Designing a nanobody against phosphoenolpyruvate-glycerone phosphotransferase

The target is bacterial phosphoenolpyruvate-glycerone phosphotransferase: MFKKENSYSKIKKIMKSIVKELEEKRDYLNRLDGEIGDGDHGRTITNAFKKAQEVLLESESGREDEARLSCENADLGTLLKGIGRTIAFSTGAAAGPLYGTAFIEAGKATEGKEELQLEDWAKLTEAAEAGIIKRGRGKVGEKTMLDTLHPMVEALKEMLAQNKPLKEALRRAKEAAREGMESTREMVSKRGRSSRLGERTKGHIDPGAASTYYIIEAIIGTCLQIW

The starting nanobody, numbered sequentially like the target, is: EVQLVESGGGLVQPGGSLRLSCTASGMTSNLYIMGWYRQAPGNQRELAATIFSDGGTNYADSVKGRFTISRDKNTVYLQMNSLKPEDTAVYYCHLDQLINFFRPEEYWGQGTQVTVSS

Predicted starting complex, target first:
Amino acid sequence: MFKKENSYSKIKKIMKSIVKELEEKRDYLNRLDGEIGDGDHGRTITNAFKKAQEVLLESESGREDEARLSCENADLGTLLKGIGRTIAFSTGAAAGPLYGTAFIEAGKATEGKEELQLEDWAKLTEAAEAGIIKRGRGKVGEKTMLDTLHPMVEALKEMLAQNKPLKEALRRAKEAAREGMESTREMVSKRGRSSRLGERTKGHIDPGAASTYYIIEAIIGTCLQIW
Amino acid sequence: EVQLVESGGGLVQPGGSLRLSCTASGMTSNLYIMGWYRQAPGNQRELAATIFSDGGTNYADSVKGRFTISRDKNTVYLQMNSLKPEDTAVYYCHLDQLINFFRPEEYWGQGTQVTVSS
Repeated sequence: MFKKENSYSKIKKIMKSIVKELEEKRDYLNRLDGEIGDGDHGRTITNAFKKAQEVLLESESGREDEARLSCENADLGTLLKGIGRTIAFSTGAAAGPLYGTAFIEAGKATEGKEELQLEDWAKLTEAAEAGIIKRGRGKVGEKTMLDTLHPMVEALKEMLAQNKPLKEALRRAKEAAREGMESTREMVSKRGRSSRLGERTKGHIDPGAASTYYIIEAIIGTCLQIW
Repeated sequence: EVQLVESGGGLVQPGGSLRLSCTASGMTSNLYIMGWYRQAPGNQRELAATIFSDGGTNYADSVKGRFTISRDKNTVYLQMNSLKPEDTAVYYCHLDQLINFFRPEEYWGQGTQVTVSS
């Protein structure tokens, strides 16, 4: 029987799982990106999350400045915002600011929370989606990370409306995210240079959609194990 | 204490070039973003170009291909070629460094005027 863990301990476990999953998928994500882009998506996102993990660990204890919080005492929302900022600082690639924004908005939606109920999950994921839309100006159906994230948001809202247990809702949300990722295989890219290729962009899962799924899988998988 | 010292602004004709520089002193973090924002009269300040501590760069669409940001140690340069009247603005050097997990620290230069006019 686990004792109640503080938010820092939970976030450390989540970040460890994310980094592990991204390291395992790095070459695959690079290959997906190589079909349409620069071929470095896996490396770029893995390094950003590794840097966020490093800074999180380096900040465990507070510094001499008593006006500053230590990670050991921070609430979940504050920790998520810090992760988002660090990701956004870690790379100039477009996906970095988008993931950074997602974590910052999730952190704003969970300020003051120690435990997350199903309603909190629906709210934080909806806030993350809204932030990505605003920053990236993309839409669902355009072969992007939103195609992974949106089905998960809708699944959580549906499960909340049906008053389903949290663990069942998280499992459904993970599956919805996977279905969203896989659906990008049949989409035609409508943005950037690849939009000139038209139908030839079909047949490849979007690298951003894939990395988003692996991050979601790691988060939910960890939460199901420790909660 | 971080200080940003800018130089290089001025008046040029359309199609001309300018090179802005900004030197940062007192930096305490190896995780940072430096760059240039610009503000035309009546508009909000907007990003022109940034360079990350790892060397990665980003550009606003309106300047891509014409502006080049680069870094030599603590000095960041913005080479502005093929200047247009719409590039007329005050250009601000910007440093955003992550000192710890909870608090980024932003610093701005005093601004330097770039005017592109006949």

All structures and outcomes here are model predictions rather than laboratory measurements.

What happens when the nanobody takes D to A at position 96 and P to V at position 104? Both original CDR3 residues lie against the target's F89, and P104 also touches its R85.

Prediction: Computed binding goes up sharply, and this design becomes the template, the base for further mutations. A96 and V104 keep the same partners. Removing a charge beside an aromatic ring may help, as may replacing a rigid proline, but the effects cannot be separated.

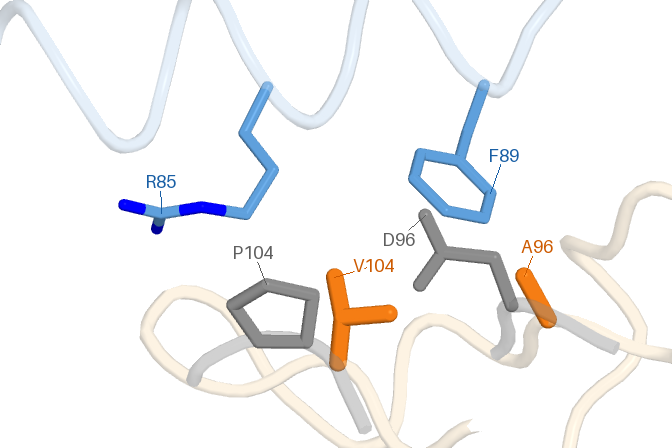
P to V at position 104 and D to A at position 96, with old side chains in gray, new ones in orange, and target R85 and F89 in blue. In every panel, a dashed line is a polar contact in that particular model; the discussion ignores those that don't recur across predictions.

How about A to V at position 96 with F to L at position 101? A96 touches target F89, while F101 nestles among target V55, L56, S59, C71, L79, G82 and I83.

Prediction: The pair is neutral, so the template stands. V96 still meets F89. L101 no longer reaches C71 or L79, but apparently fills enough of this largely hydrophobic pocket.

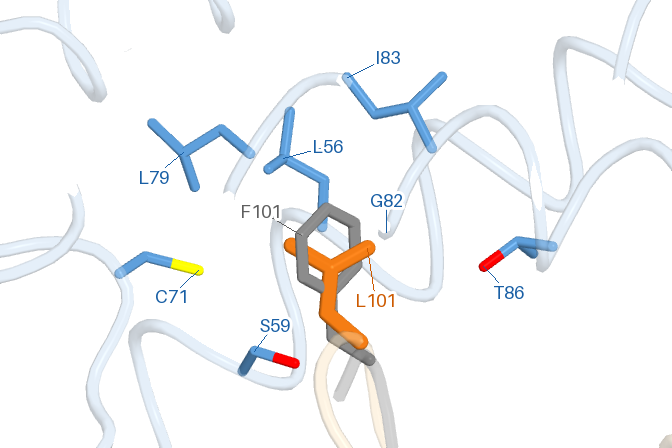
F to L at position 101, with target L56, C71, L79 and I83.

What about D to Y at position 54 and F to G at position 101? D54, in CDR2, hydrogen-bonds to target T91 and the G92 backbone, and F101 occupies the pocket.

Prediction: This design comes out far behind. Y54 loses those bonds, and G101 only skims the pocket's lining. Both an emptied pocket and lost polar contacts are plausible causes.

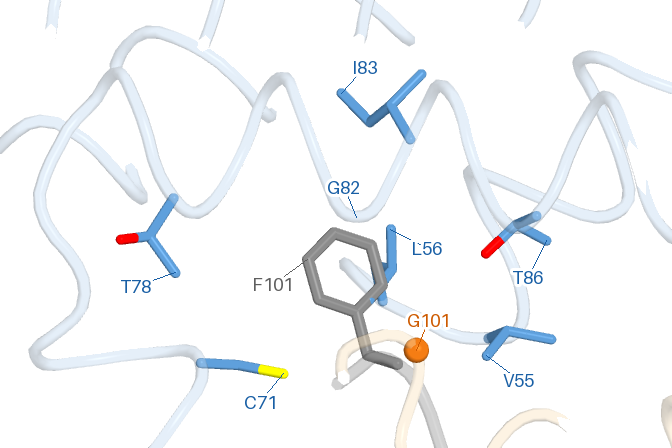
F to G at position 101, with target V55, L56, G82 and I83.

Where do N to D at position 58 and F to M at position 102 lead? N58 grazes target G92, and F102 rests on target S70, C71 and T78.

Prediction: Computed binding drops steeply. D58 gains a salt bridge to target R135 and M102 keeps the ring's partners, so the contacts do not explain the loss.

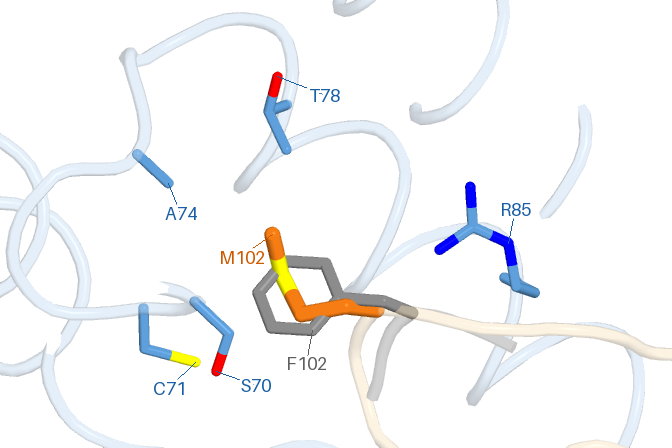
F to M at position 102, with target S70, C71 and T78.

What comes of S to T at position 53 and L to M at position 98? S53 brushes target F89, while L98 lies across target R85, T86 and F89.

Prediction: Computed binding holds level, and the template stays. T53 makes no lasting contact. M98 covers the same patch as leucine, probably because it is similarly sized and nonpolar.

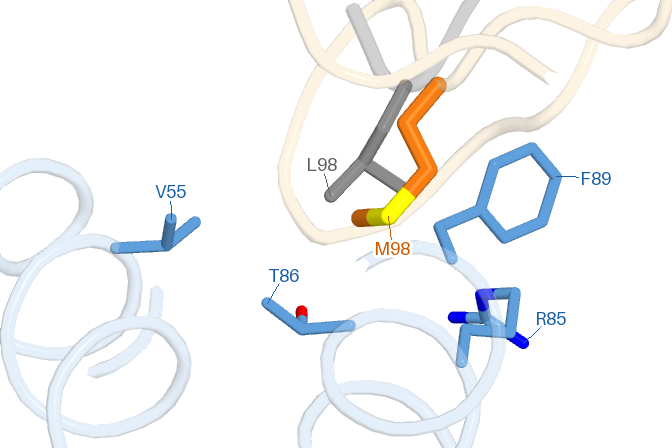
L to M at position 98, with target R85, T86 and F89.

How does the nanobody respond to D to G at position 54 and F to R at position 102? D54 bonds to target T91 and G92, and F102 sits against target S70, C71 and T78.

Prediction: The mutations are strongly deleterious, leaving no reliable binding pose to inspect. Glycine has no side chain for hydrogen bonding, and arginine could be repelled by the nearby target R85.

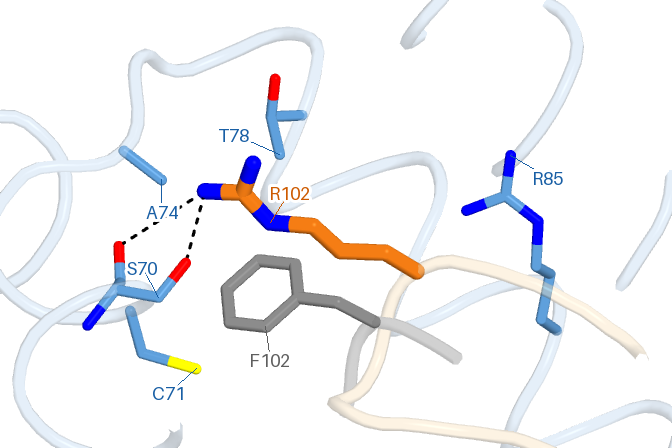
F to R at position 102, with target S70, C71, T78 and R85.

And D to H at position 54 with L to Y at position 98? D54 holds the target's T91 and G92 loop, and L98 touches its R85, T86 and F89.

Prediction: The design falls far behind. The nanobody shifts and H54 has no stable partner. Y98 touches target V55 and hydrogen-bonds to T86 but leaves R85 and F89, so the ring may be too bulky for leucine's place.

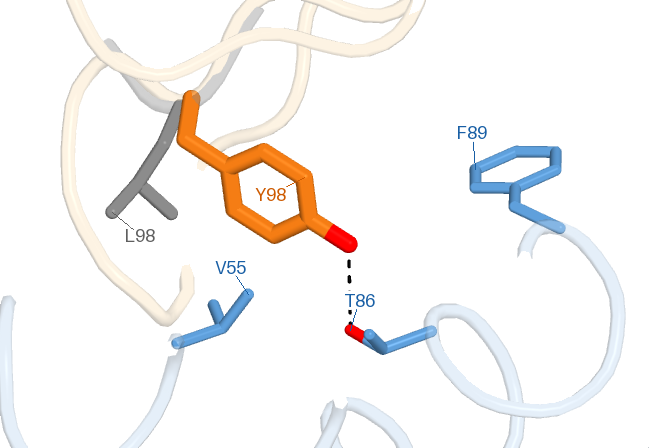
L to Y at position 98, with the old nanobody overlaid on the new pose beside target V55, T86 and F89.

What follows from I to W at position 33 and F to Q at position 101? I33, in CDR1, leans on target F89, and F101 fills the pocket around target L56 and I83.

Prediction: Computed binding goes down heavily, and no trustworthy pose emerges. Tryptophan may crowd F89, and a polar amide probably suits the greasy pocket poorly.

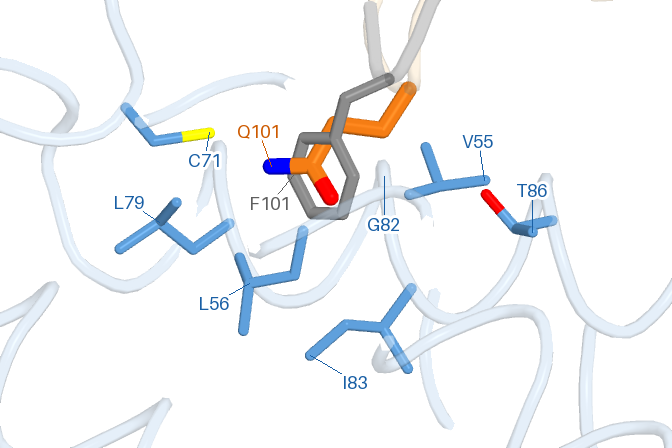
F to Q at position 101, with target V55, L56, L79 and I83.

What do N to R at position 30 and G to T at position 56 do? N30 has no regular partner on the target, and G56 just grazes target G92.

Prediction: The design comes out ahead and becomes the template. R30 forms a salt bridge with target E58, while T56 presses against G92 and hydrogen-bonds to its backbone. Either new contact, or both, could account for the gain.

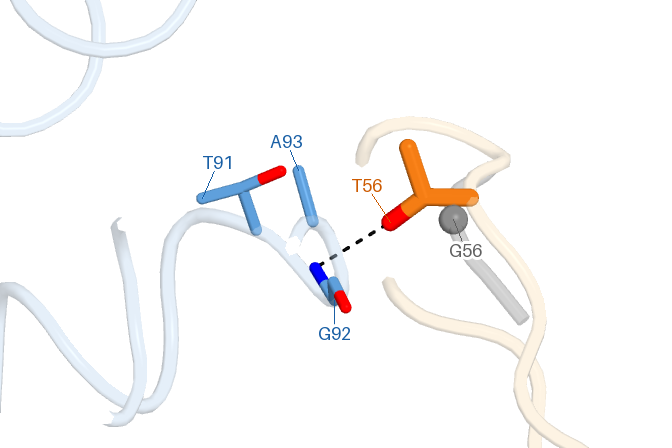
G to T at position 56, with target T91, G92 and A93.

How do D to E at position 54 and A to S at position 96 compare? D54 touches and hydrogen-bonds to target T91, and A96 meets target F89.

Prediction: They are neutral together, leaving the template unchanged. Both residues keep their contacts, presumably because glutamate preserves the carboxylate and serine is still small.

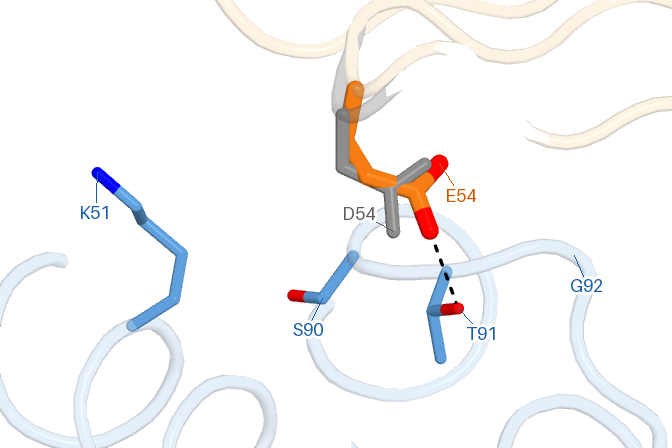
D to E at position 54, with target S90, T91 and G92.

What about F to Y at position 52 with F to I at position 102? F52 touches target F89, T91 and G92, while F102 covers target S70, C71, A74 and T78.

Prediction: Computed binding goes down. Y52 keeps T91 and G92 but leaves F89. I102 trades its patch for target L69 and a backbone hydrogen bond to R85, which the nanobody's F101 and V104 release. A branched side chain may seat this loop less well than a flat ring.

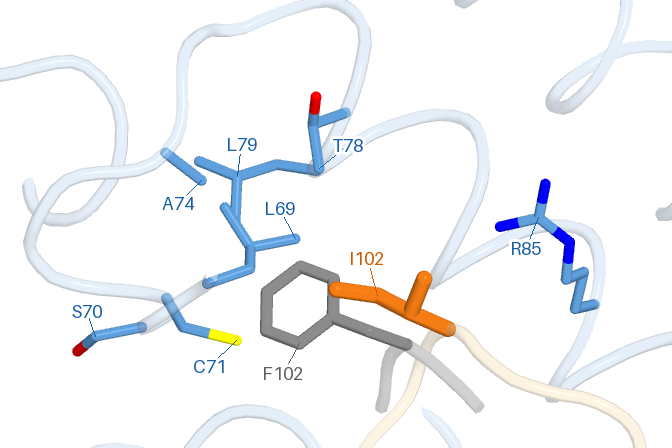
F to I at position 102, with target L69, S70, C71, T78 and R85.

What is the effect of R to T at position 30 and L to F at position 31? R30 pairs with target E58, and L31 lightly touches target K51, V55, T86, F89 and S90.

Prediction: The combination is deleterious. F31 sits more firmly against most of those residues, but T30 finds no partner. The lost salt bridge may outweigh the added packing.

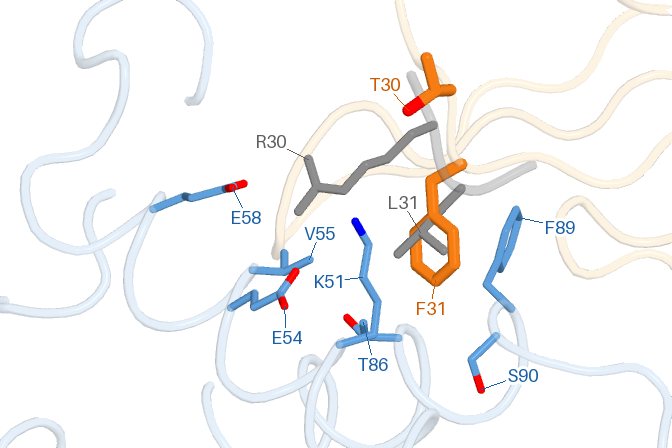
L to F at position 31 and R to T at position 30, with target K51, E58 and F89.

How do D to Q at position 54 and V to I at position 104 fare? D54 bonds to target T91, and V104 rests against target R85 and F89.

Prediction: This design finishes behind the template. I104 keeps its partners, but Q54 switches to the backbone of target F89 and S90, and the nanobody's T56 and N58 lose their bonds to G92. That suggests the carboxylate helps keep CDR2 aligned.

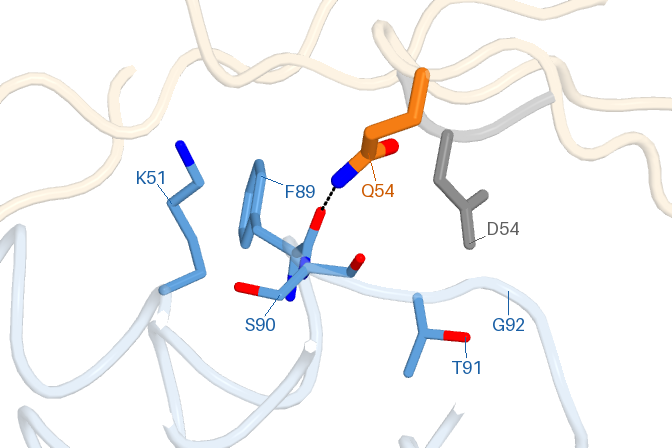
D to Q at position 54, with target F89, S90, T91 and G92.

What happens with T to I at position 28 and F to Y at position 52? T28 makes no consistent target contact, while F52 touches target F89, T91 and G92.

Prediction: The pair is beneficial and gives the new template. I28 stays clear of the target, and Y52 keeps only T91 and G92, so the contacts offer no clear explanation. Since Y52 also appeared alongside I102, this result points to I102 as the likelier cause of that earlier loss.

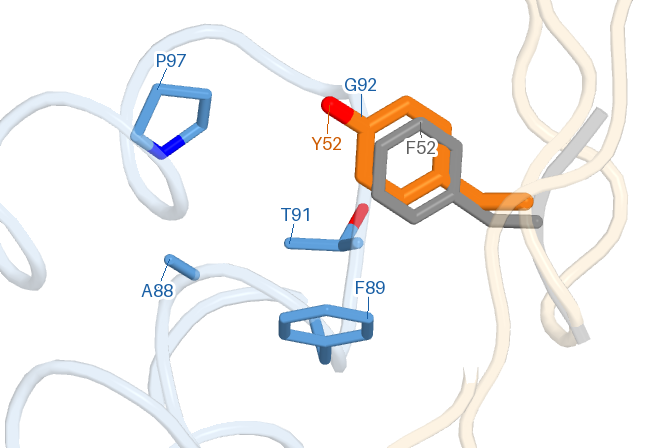
F to Y at position 52, with target F89, T91 and G92.

And R to Y at position 30 with L to Y at position 31? R30 now forms salt bridges with target E54 and E58, and L31 lies against target K51.

Prediction: Computed binding declines. Y31 adds target V55, but Y30 contacts nothing steadily. Again, extra packing seems not to make up for the missing charge.

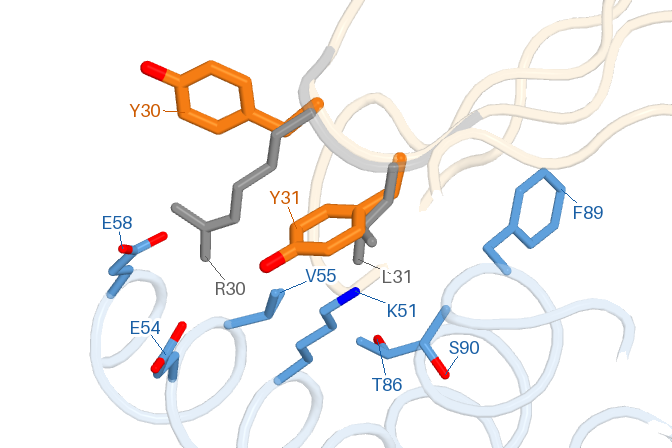
L to Y at position 31 and R to Y at position 30, with target K51, E54, V55 and E58.

Where do L to K at position 31 and Y to L at position 32 leave the design? L31 touches target K51, and Y32 skims target F89.

Prediction: It comes out far behind. L32 still skims F89, but K31 leaves K51, perhaps repelled by the like charge, and the nanobody's R30 loses its bridge to E58.

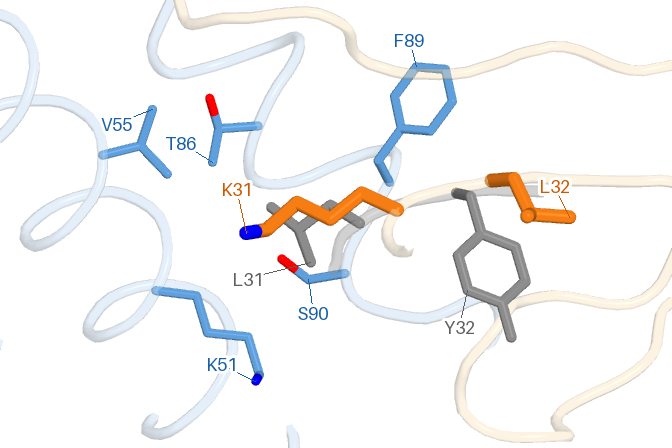
L to K at position 31 and Y to L at position 32, with target K51, V55 and F89.

What results from T to A at position 56 and A to M at position 96? T56 touches and hydrogen-bonds to target G92, and A96 sits against target F89.

Prediction: The pair is strongly deleterious. A56 loses the hydrogen bond and scarcely reaches G92. M96 still meets F89 but may be too long where alanine, serine and valine fit.

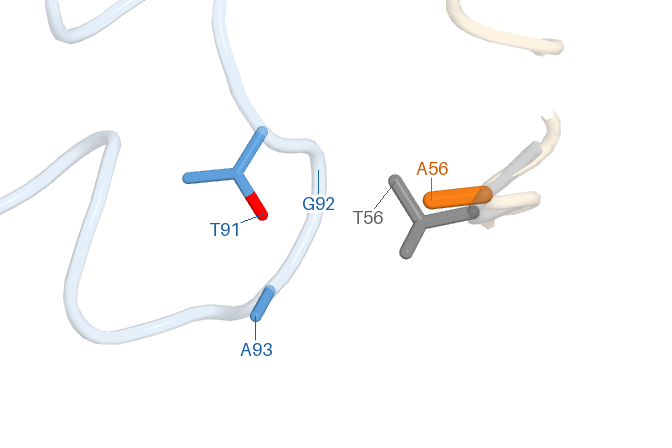
T to A at position 56, with target T91, G92 and A93.

The best design, predicted to bind far better than the start and with a confidently modelled interface, carries I28, R30, Y52, T56, A96 and V104: EVQLVESGGGLVQPGGSLRLSCTASGMISRLYIMGWYRQAPGNQRELAATIYSDGTTNYADSVKGRFTISRDKNTVYLQMNSLKPEDTAVYYCHLAQLINFFRVEEYWGQGTQVTVSS

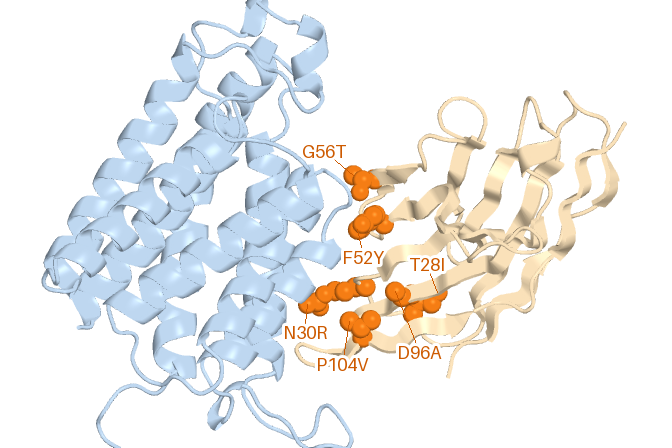
The final complex, with the target in pale blue, the nanobody in pale orange and the changed side chains as orange spheres.

So what does this target want? Mutations always came in pairs, so each preference is an inference. The predictions favor a hydrophobic CDR3, with phenylalanine or leucine at position 101 for the pocket around target L56 and I83, and phenylalanine at 102 against target C71 and T78. Around target F89, they favor I33, leucine or methionine at 98, V104 and a small uncharged residue at 96.

Elsewhere they favor an aromatic ring at 52, an acid at 54, and T56 and N58 to hold the target's T91 and G92 loop, plus R30 facing target E54 and E58 with L31 beside it. They argue against emptying the pocket or making it hold a polar group, adding bulk near F89, placing positive charge at 31 or 102, and giving up the carboxylate at 54 or the salt bridges at 30.